Interviewer: What is the target?

Designer: A DNA alkylation repair enzyme from an Acidobacteriota bacterium, possibly just one domain of it. The site is a largely helical surface with adjoining loops, mixing hydrophobic and charged side chains.

Interviewer: The target sequence is: MVAERRLGASVPDMRKIAKELGRDHKLALELWKKGIPEARILAAMIDEPEKLTEKQMEDWVKDINSWDICDQVCANLFEKNAFAWKKILDWSEREEEFVKRTAFALIACLAWHDKEAEDEKFIKLFPVIRRGAADERNFVKKAVNINLTQPKDTSAEKFKNLRSTNACRLF

The starting design, a 63-residue minibinder, is: MSRVRKVMLSFLAYMLGPGFFADADDDDDDDEELEAFFNEALAQDDEDFMEEMEEEMEELEEQ

A model of the two together, with the target as the first chain:
Amino acid sequence: MVAERRLGASVPDMRKIAKELGRDHKLALELWKKGIPEARILAAMIDEPEKLTEKQMEDWVKDINSWDICDQVCANLFEKNAFAWKKILDWSEREEEFVKRTAFALIACLAWHDKEAEDEKFIKLFPVIRRGAADERNFVKKAVNINLTQPKDTSAEKFKNLRSTNACRLF
Amino acid sequence: MSRVRKVMLSFLAYMLGPGFFADADDDDDDDEELEAFFNEALAQDDEDFMEEMEEEMEELEEQ
């Protein structure tokens, strides 16, 4: 069986649908169960953040398997729930690639949107961010331009190929 | 936006990559500003920028 995106909807399209549906926690749970990327993004848009439990957050973050679902769920749902700060600490140390990405996406969402949080809360996350930067699997830009473990003498030759494959030069 | 948040978001732009919040079309001007911030940070030279951001983080941690 071939798995395909069944709705073919863009994020702006899904946002329009979410506006029409309004907030509905039960419907969000049903949409997430569909397993379709668009349905999961829509679920995050219509869920009720105050009804979100730690169990639901854990169940959903384990289901995430793409950057767009991860980023949308953080921006539309997880950042608005009181457990967000606790989950950042837990998820940033997890081995699952997208669970770890969700932690850092969540930090970015809070840093931009949570105008009331004190800077001290973010300063305490700097060690977390440093540790996450060593995990190249989730950070495409970093992997193309930086290899923190390469010796000076050999890294210049290896980076020559990475530089020459820059998308602008190939296209 | 505070210096702490600017440093944090600049560093995260490299970790999360281009297209974070690429859905900021006409719904929220704040999210359009975030996308622009990320794109500007990603336009920097990666090695020099990352070294600068690590220095900034160390300074802020000492405060």

How should I read your answers?

Designer: Every structure and outcome here is a model's prediction, with nothing measured in a laboratory. Substitutions are always in the binder, and each variant is built on and compared with the current lead, initially the starting design.

Interviewer: What happens with Leu12Gln/Met15Ser?

Designer: It is predicted to bind far more weakly. In the binder's first helix, Leu12 lies against target Phe104, Ile107, Ala108 and Ile129, and Met15 against Phe104, Gly132, Ala133 and Phe139. The variant has no reliable pose. Polar side chains probably suit this greasy surface poorly, though the two effects cannot be separated.

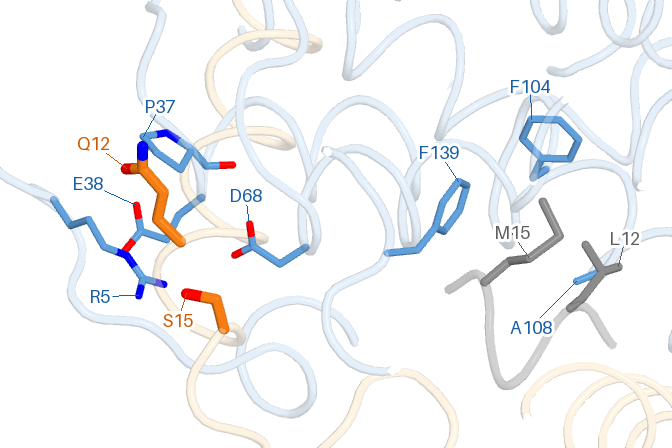
Leu12Gln/Met15Ser overlaid on the earlier pose near target Phe104, Ala108 and Phe139, with old side chains gray, new ones orange and target residues blue. In every panel, a dashed line is a polar contact in that particular model; some don't hold up in repeat predictions, and the text doesn't count them.

Interviewer: And Asp30Glu?

Designer: Predicted binding is essentially unchanged, so the lead stays. This third-helix residue keeps its packing and backbone hydrogen bond with target Trp112, but trades a side-chain hydrogen bond there for a salt bridge to Lys115. The exchange may roughly cancel.

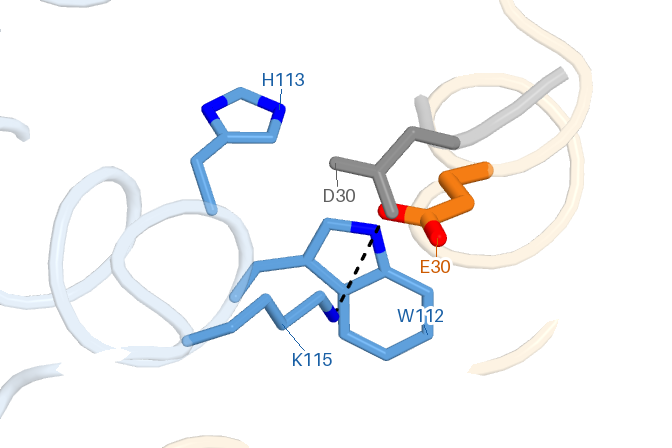
Asp30Glu beside target Trp112, His113 and Lys115.

Interviewer: What about Leu9Pro/Asp23Ser/Glu54Leu?

Designer: The modelled interface deteriorates severely, leaving no trustworthy pose. Binder Leu9 had covered target Ala108, Ala111 and Trp112, while Asp23 met Val11 and Glu54 grazed Arg130. Proline disrupts helical hydrogen bonding, making it the likeliest culprit, though it is not isolated.

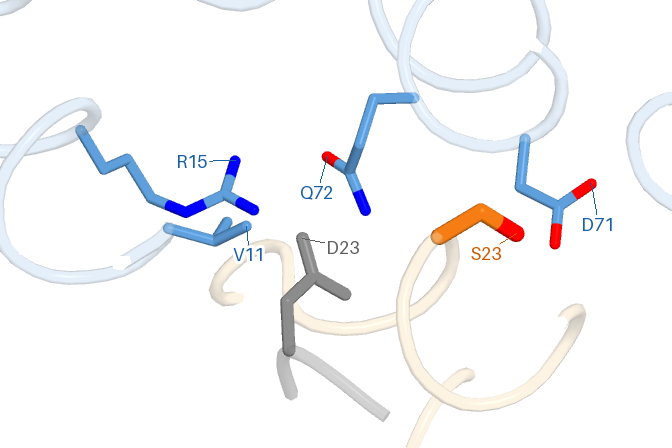
Asp23Ser overlaid on the earlier pose near target Val11, Arg15 and Gln72.

Interviewer: How does Leu9Ala/Tyr14Phe/Glu47Asp fare?

Designer: It is predicted to diminish binding. Alanine at position 9 still meets target Trp112 but no longer reaches Ala108 or Ala111. The other two positions had only marginal contacts, so I suspect the lost hydrophobic bulk.

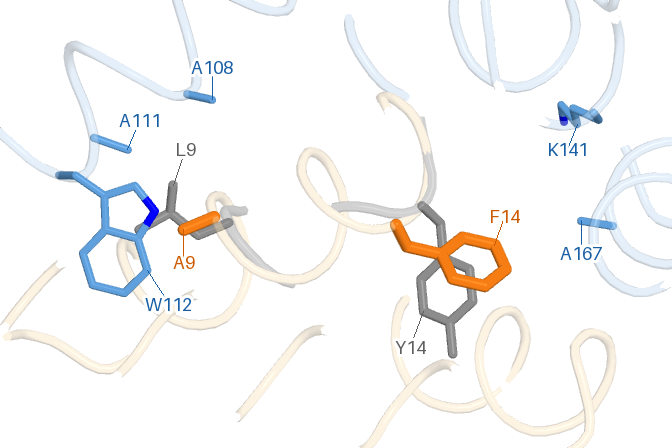
Leu9Ala and Tyr14Phe with target Ala108, Ala111, Trp112 and Lys141.

Interviewer: And Phe20Tyr/Asp25Glu/Met50His?

Designer: That is computed to be unfavorable. In the second helix, Tyr20 keeps phenylalanine's contacts with target Asp71, Ala105 and Ala108, adding a hydrogen bond to Ala105's backbone. Positions 25 and 50 contribute little contact. However, the pose shifts and binder Leu16 loses target Ala105, so an added bond need not mean a net gain.

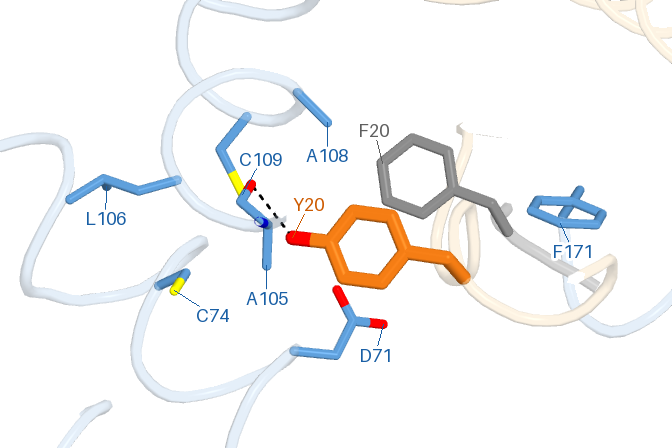
Phe20Tyr near target Asp71, Ala105 and Ala108, with the old binder overlaid on the new pose.

Interviewer: What comes of Met8Trp/Met15Phe/Asp46His?

Designer: By the model, it is much less likely to bind. Binder Trp8 keeps methionine's contacts with target Ile107, Phe122, Leu125 and Phe126 and reaches further, including to Ile129. But Phe15 gives up target Gly132 and Ala133, binder Leu12 loses Ile129, and position 46 loses a faint contact. Bulky, rigid rings may displace the first helix.

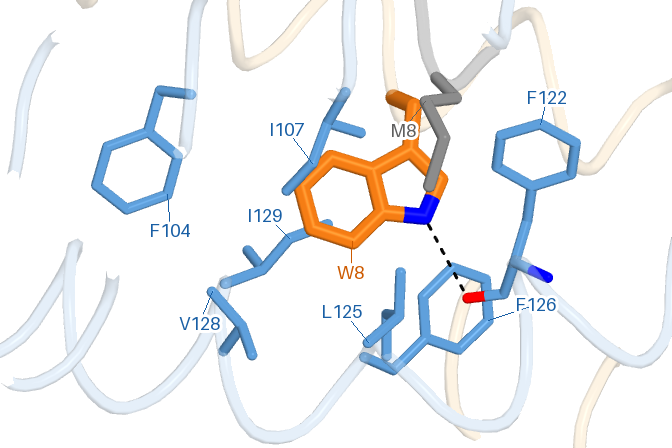
Met8Trp among target Ile107, Phe122, Leu125, Phe126 and Ile129.

Interviewer: And Tyr14Arg/Phe20Trp/Glu54Thr?

Designer: The variant is predicted to bind more weakly. Binder Trp20 reaches target Cys109, but neighboring Phe21 loses it, and binder Asp30 loses its hydrogen bonds to target Trp112. Positions 14 and 54 stay peripheral. The larger ring may merely rearrange the packing.

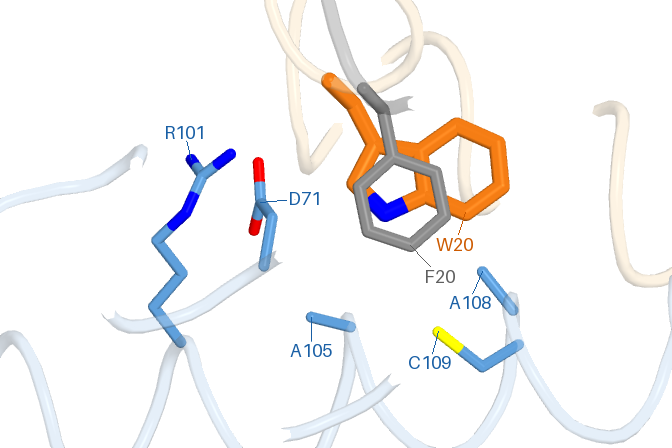
Phe20Trp beside target Asp71, Ala105, Ala108 and Cys109.

Interviewer: What does Met1Phe/Asp31Arg/Leu60His do?

Designer: The modelled interface deteriorates. Binder Phe1 keeps target Trp112 and adds Lys115, but Arg31 lacks aspartate's hydrogen bond to target His113. In the fourth helix, His60 meets target Ile123 instead of Phe126. Either loss could matter.

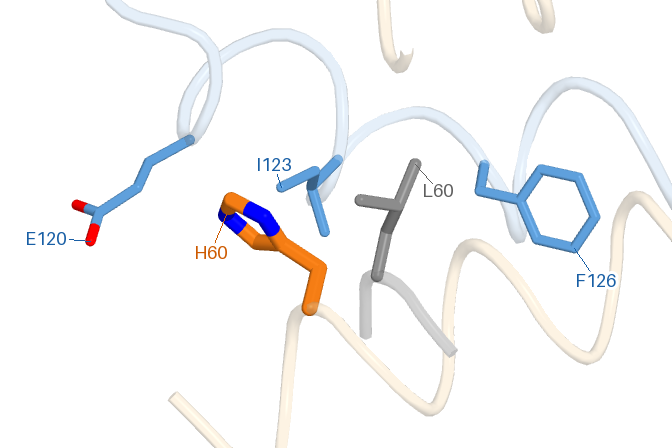
Leu60His near target Glu120, Ile123 and Phe126.

Interviewer: How about Arg5Tyr/Tyr14Leu/Asp23Ser?

Designer: Weaker binding is predicted. Binder Arg5 forms a salt bridge with target Asp119 and hydrogen bonds to the backbone of Ala111, Asp114 and Ala117. Tyrosine retains only the packing against Phe122. Losing that network is a plausible cause, although positions 14 and 23 also lose contact.

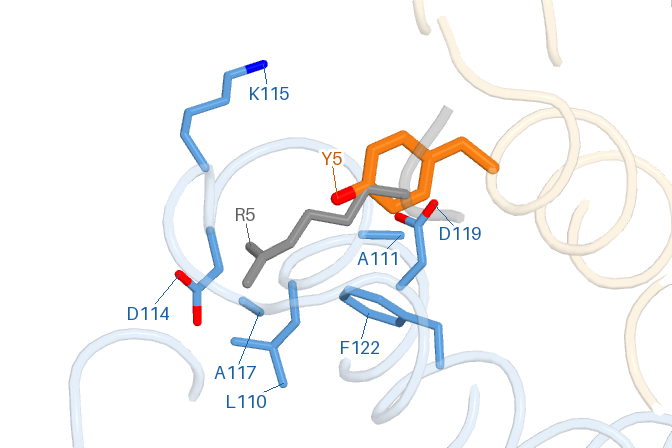
Arg5Tyr with target Ala111, Asp114, Ala117, Asp119 and Phe122.

Interviewer: And Ser2Tyr/Phe21Ser/Leu42Met?

Designer: Predicted binding holds about level, and the lead stays. Position 2 loses its hydrogen bond to target Asp119, position 21 leaves target Ala75, Cys109 and His113, and position 42 remains unengaged. Even binder Arg5's salt bridge goes. New packing, including binder Ala22 against target Trp112, may compensate.

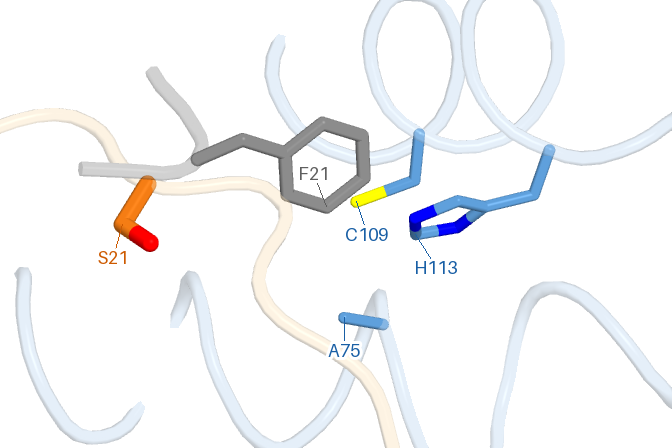
Phe21Ser near target Ala75, Cys109 and His113.

Interviewer: What happens with Gly19Glu/Ala24Leu/Asp31Glu?

Designer: It is predicted to bind more tightly and becomes the current lead. Leu24, in a binder loop, reaches target Ala75, where alanine had no steady contact. Glu31 loses the hydrogen bond to target His113. Glu19 has no stable partner, but glutamate favors a helix more than glycine does. Added packing or a steadier second helix could explain the gain.

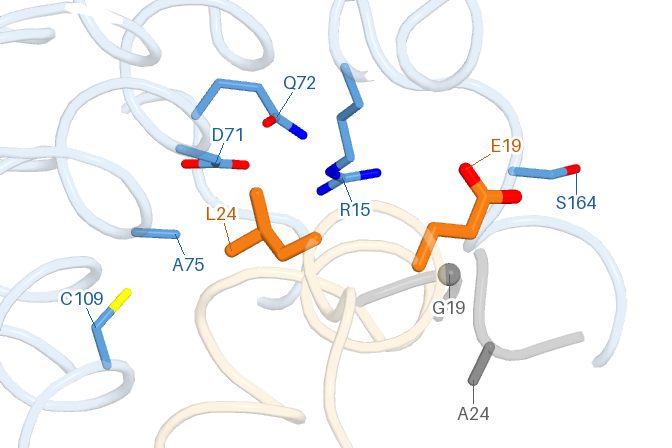
Ala24Leu and Gly19Glu near target Arg15, Gln72 and Ala75, with the old binder overlaid on the new pose.

Interviewer: And Phe11Asp/Glu61Met?

Designer: That is computed to be highly unfavorable. Binder Phe11 rests on target Ile129 and Ala133, whereas aspartate only skims the surface. Met61 trades target Phe126 and the Arg130 salt bridge for Pro127. Placing a charge against hydrophobic residues is probably costly, and the lost bridge may add to it.

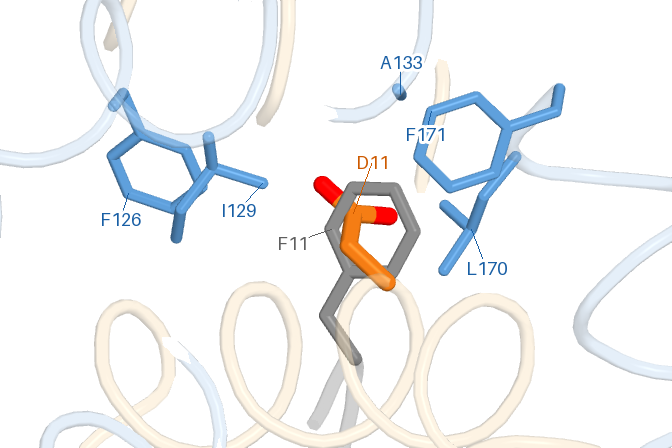
Phe11Asp near target Phe126, Ile129 and Ala133.

Interviewer: What about Gln44Leu alone?

Designer: The modelled interface improves, and this becomes the current lead. Neither side chain at this loop position makes steady contact with the target. The pose shifts, but the contacts do not explain the gain.

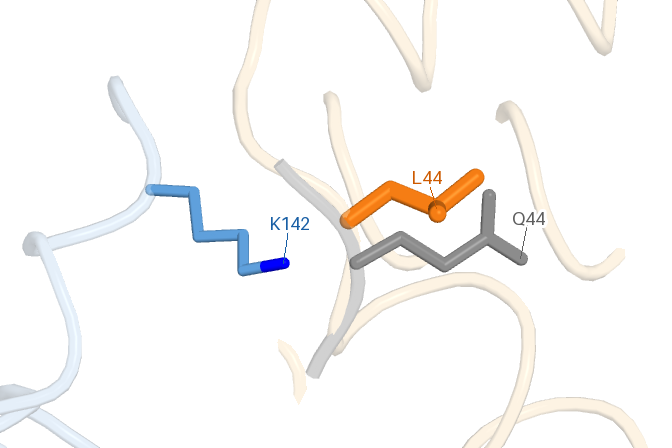
Gln44Leu near target Lys142.

Interviewer: And Phe11Leu/Phe21Met/Glu61Met?

Designer: This one is less likely to bind, by the model. Binder Leu11 keeps target Ile129 but loses Ala133, and Met21 keeps target Trp112 but loses Ala108. Met61 packs more widely, yet cannot form a salt bridge to target Arg130. Both variants containing Glu61Met fall behind, suggesting the charge helps without proving it.

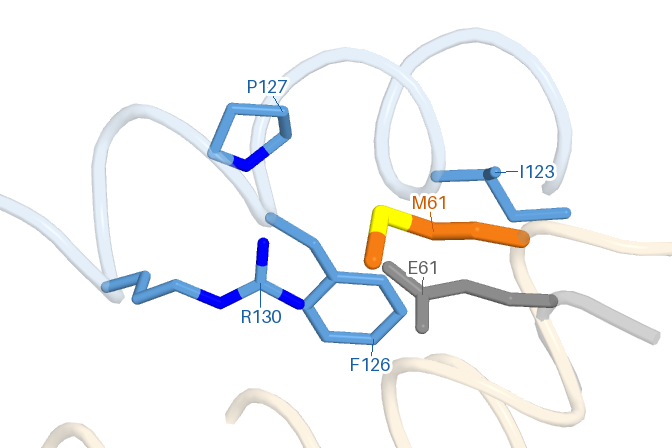
Glu61Met with target Ile123, Phe126, Pro127 and Arg130.

Interviewer: How does Phe11Met/Phe38Met fare?

Designer: The pair is predicted to boost binding and is carried forward. Binder Met11 also keeps target Ile129 and loses Ala133, so that loss is evidently tolerable. In the third helix, Met38 settles against target Ile146, where phenylalanine only brushed Leu170. Binder Pro18 and Phe21 gain target Val144 and Leu148. Flexible methionines may let this target loop nestle closer, though neither earns separate credit.

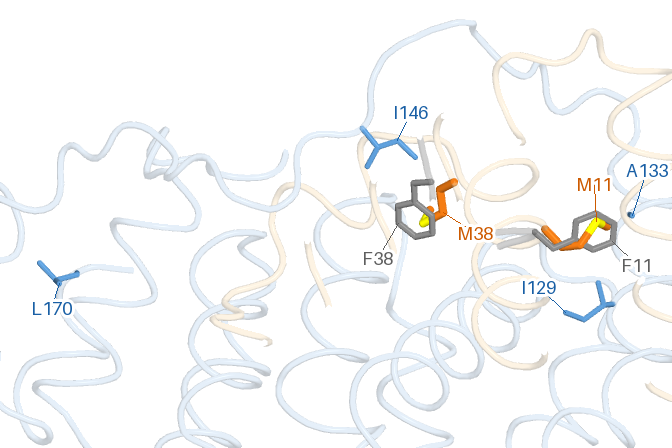
Phe11Met and Phe38Met with target Ile129, Ala133, Ile146 and Leu170.

Interviewer: And Tyr14Leu/Asp46Ser?

Designer: Predicted binding weakens. Binder Tyr14 now lies against target Lys141, and Asp46 grazes it; neither replacement keeps that contact. Packing with target Phe139, Val144 and Leu148 also recedes, suggesting a looser hold on the loop.

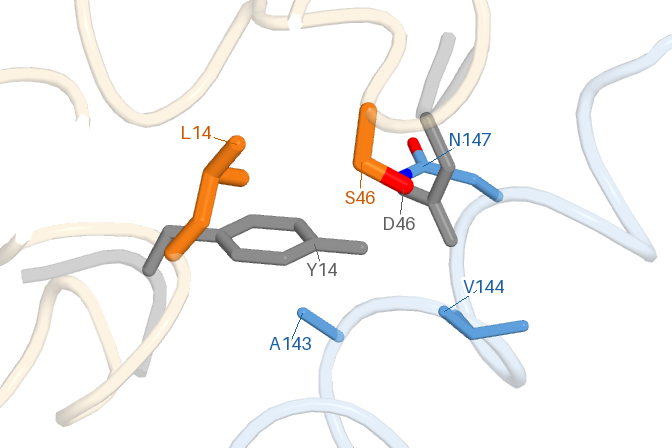
Tyr14Leu and Asp46Ser near target Ala143, Val144 and Asn147, with the old binder overlaid on the new pose.

Interviewer: What of Phe21Glu/Asp28Ile/Glu35His?

Designer: The combination is computed to be unfavorable. Position 21 swaps packing against target Ala108 and Leu148 for a backbone hydrogen bond with Asp71. Ile28 keeps target Trp112 but forfeits the Lys115 salt bridge, and His35 leaves target Ile146 and Leu148 for Phe171. Any of these could contribute.

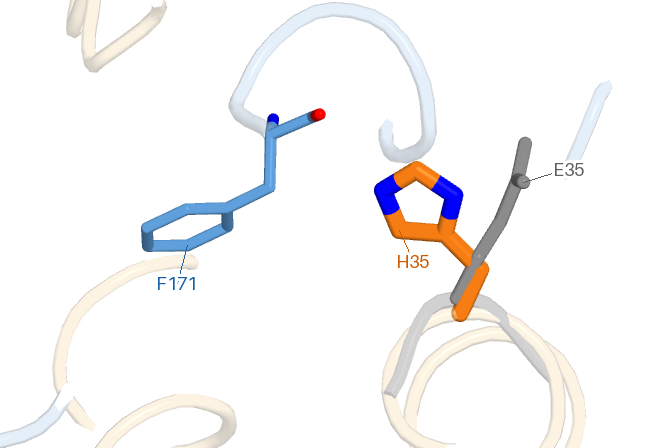
Glu35His near target Phe171, with the old binder overlaid on the new pose.

Interviewer: And Leu42Glu?

Designer: It is predicted to diminish binding. Though unengaged at the start, this third-helix leucine now packs against target Lys141 and Ile146, with a backbone hydrogen bond to Lys141. Glutamate keeps none of this, so the spot seems to prefer hydrophobic packing despite the nearby positive charge.

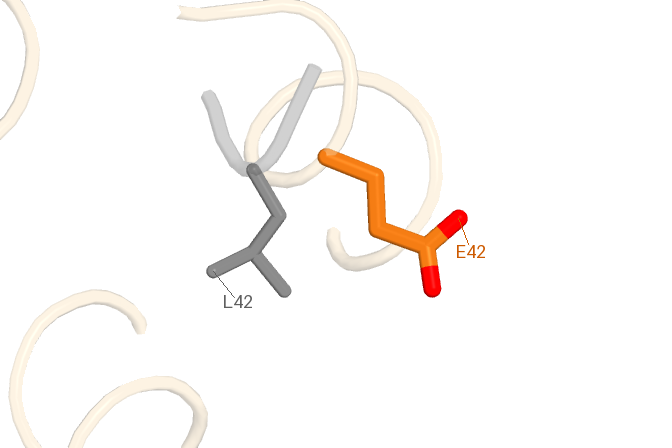
Leu42Glu with the old binder overlaid on the new pose and no target residue close enough to draw.

Interviewer: What does Met8Asn do?

Designer: The modelled interface deteriorates sharply, with no dependable pose. Binder Met8 sits among target Ile107, Phe122, Leu125, Phe126 and Ile129. Short, polar asparagine probably cannot fill that hydrophobic pocket, and here a single substitution accounts for the result.

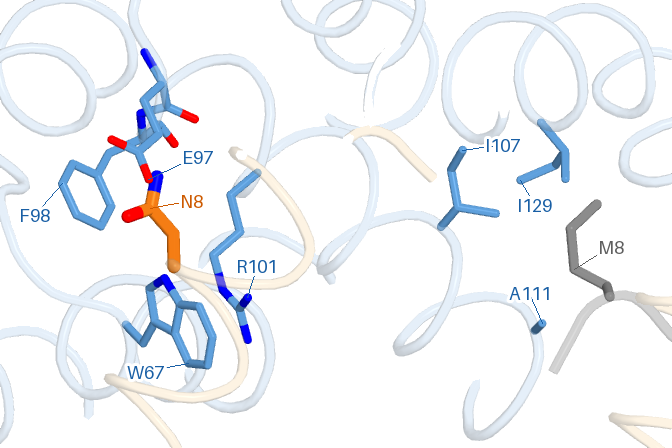
Met8Asn overlaid on the earlier pose near target Ile107, Ala111 and Ile129.

Interviewer: Which design comes out best overall?

Designer: The one carrying Phe11Met/Gly19Glu/Ala24Leu/Asp31Glu/Phe38Met/Gln44Leu. It is predicted to bind far more tightly than the start, with a confidently modelled interface.

Its sequence is: MSRVRKVMLSMLAYMLGPEFFADLDDDDDDEEELEAFMNEALALDDEDFMEEMEEEMEELEEQ

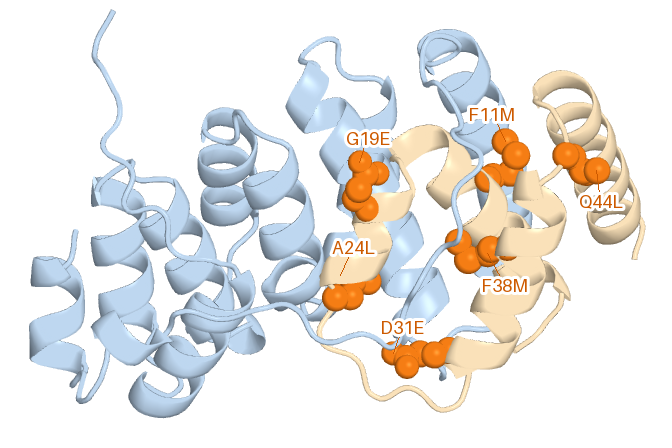
The final complex, with the target pale blue, the binder pale orange and side chains that differ from the start as orange spheres.

Interviewer: So what does this target want from a binder?

Designer: The predictions favor a hydrophobic helical face, with binder Met8, Leu9, Met11, Leu12, Met15 and Leu16 covering the target surface around Phe104, Ile107, Phe122 and Ile129. Met8 has the most direct support. They also favor binder Tyr14, Met38 and Leu42 against the target loop around Lys141 and Ile146, and keeping Phe20 beside target Ala105.

Around that core, they lean toward complementary charges: binder Arg5 by target Asp119 and its neighboring backbone, and binder acids facing target Lys115 and Arg130, though that evidence mostly comes from combined substitutions. They disfavor polar residues or proline in the hydrophobic face, larger rings at positions 8, 15 and 20, and glutamate at 42. Extra contacts at one position can cost its neighbors theirs, so judge the whole modelled interface.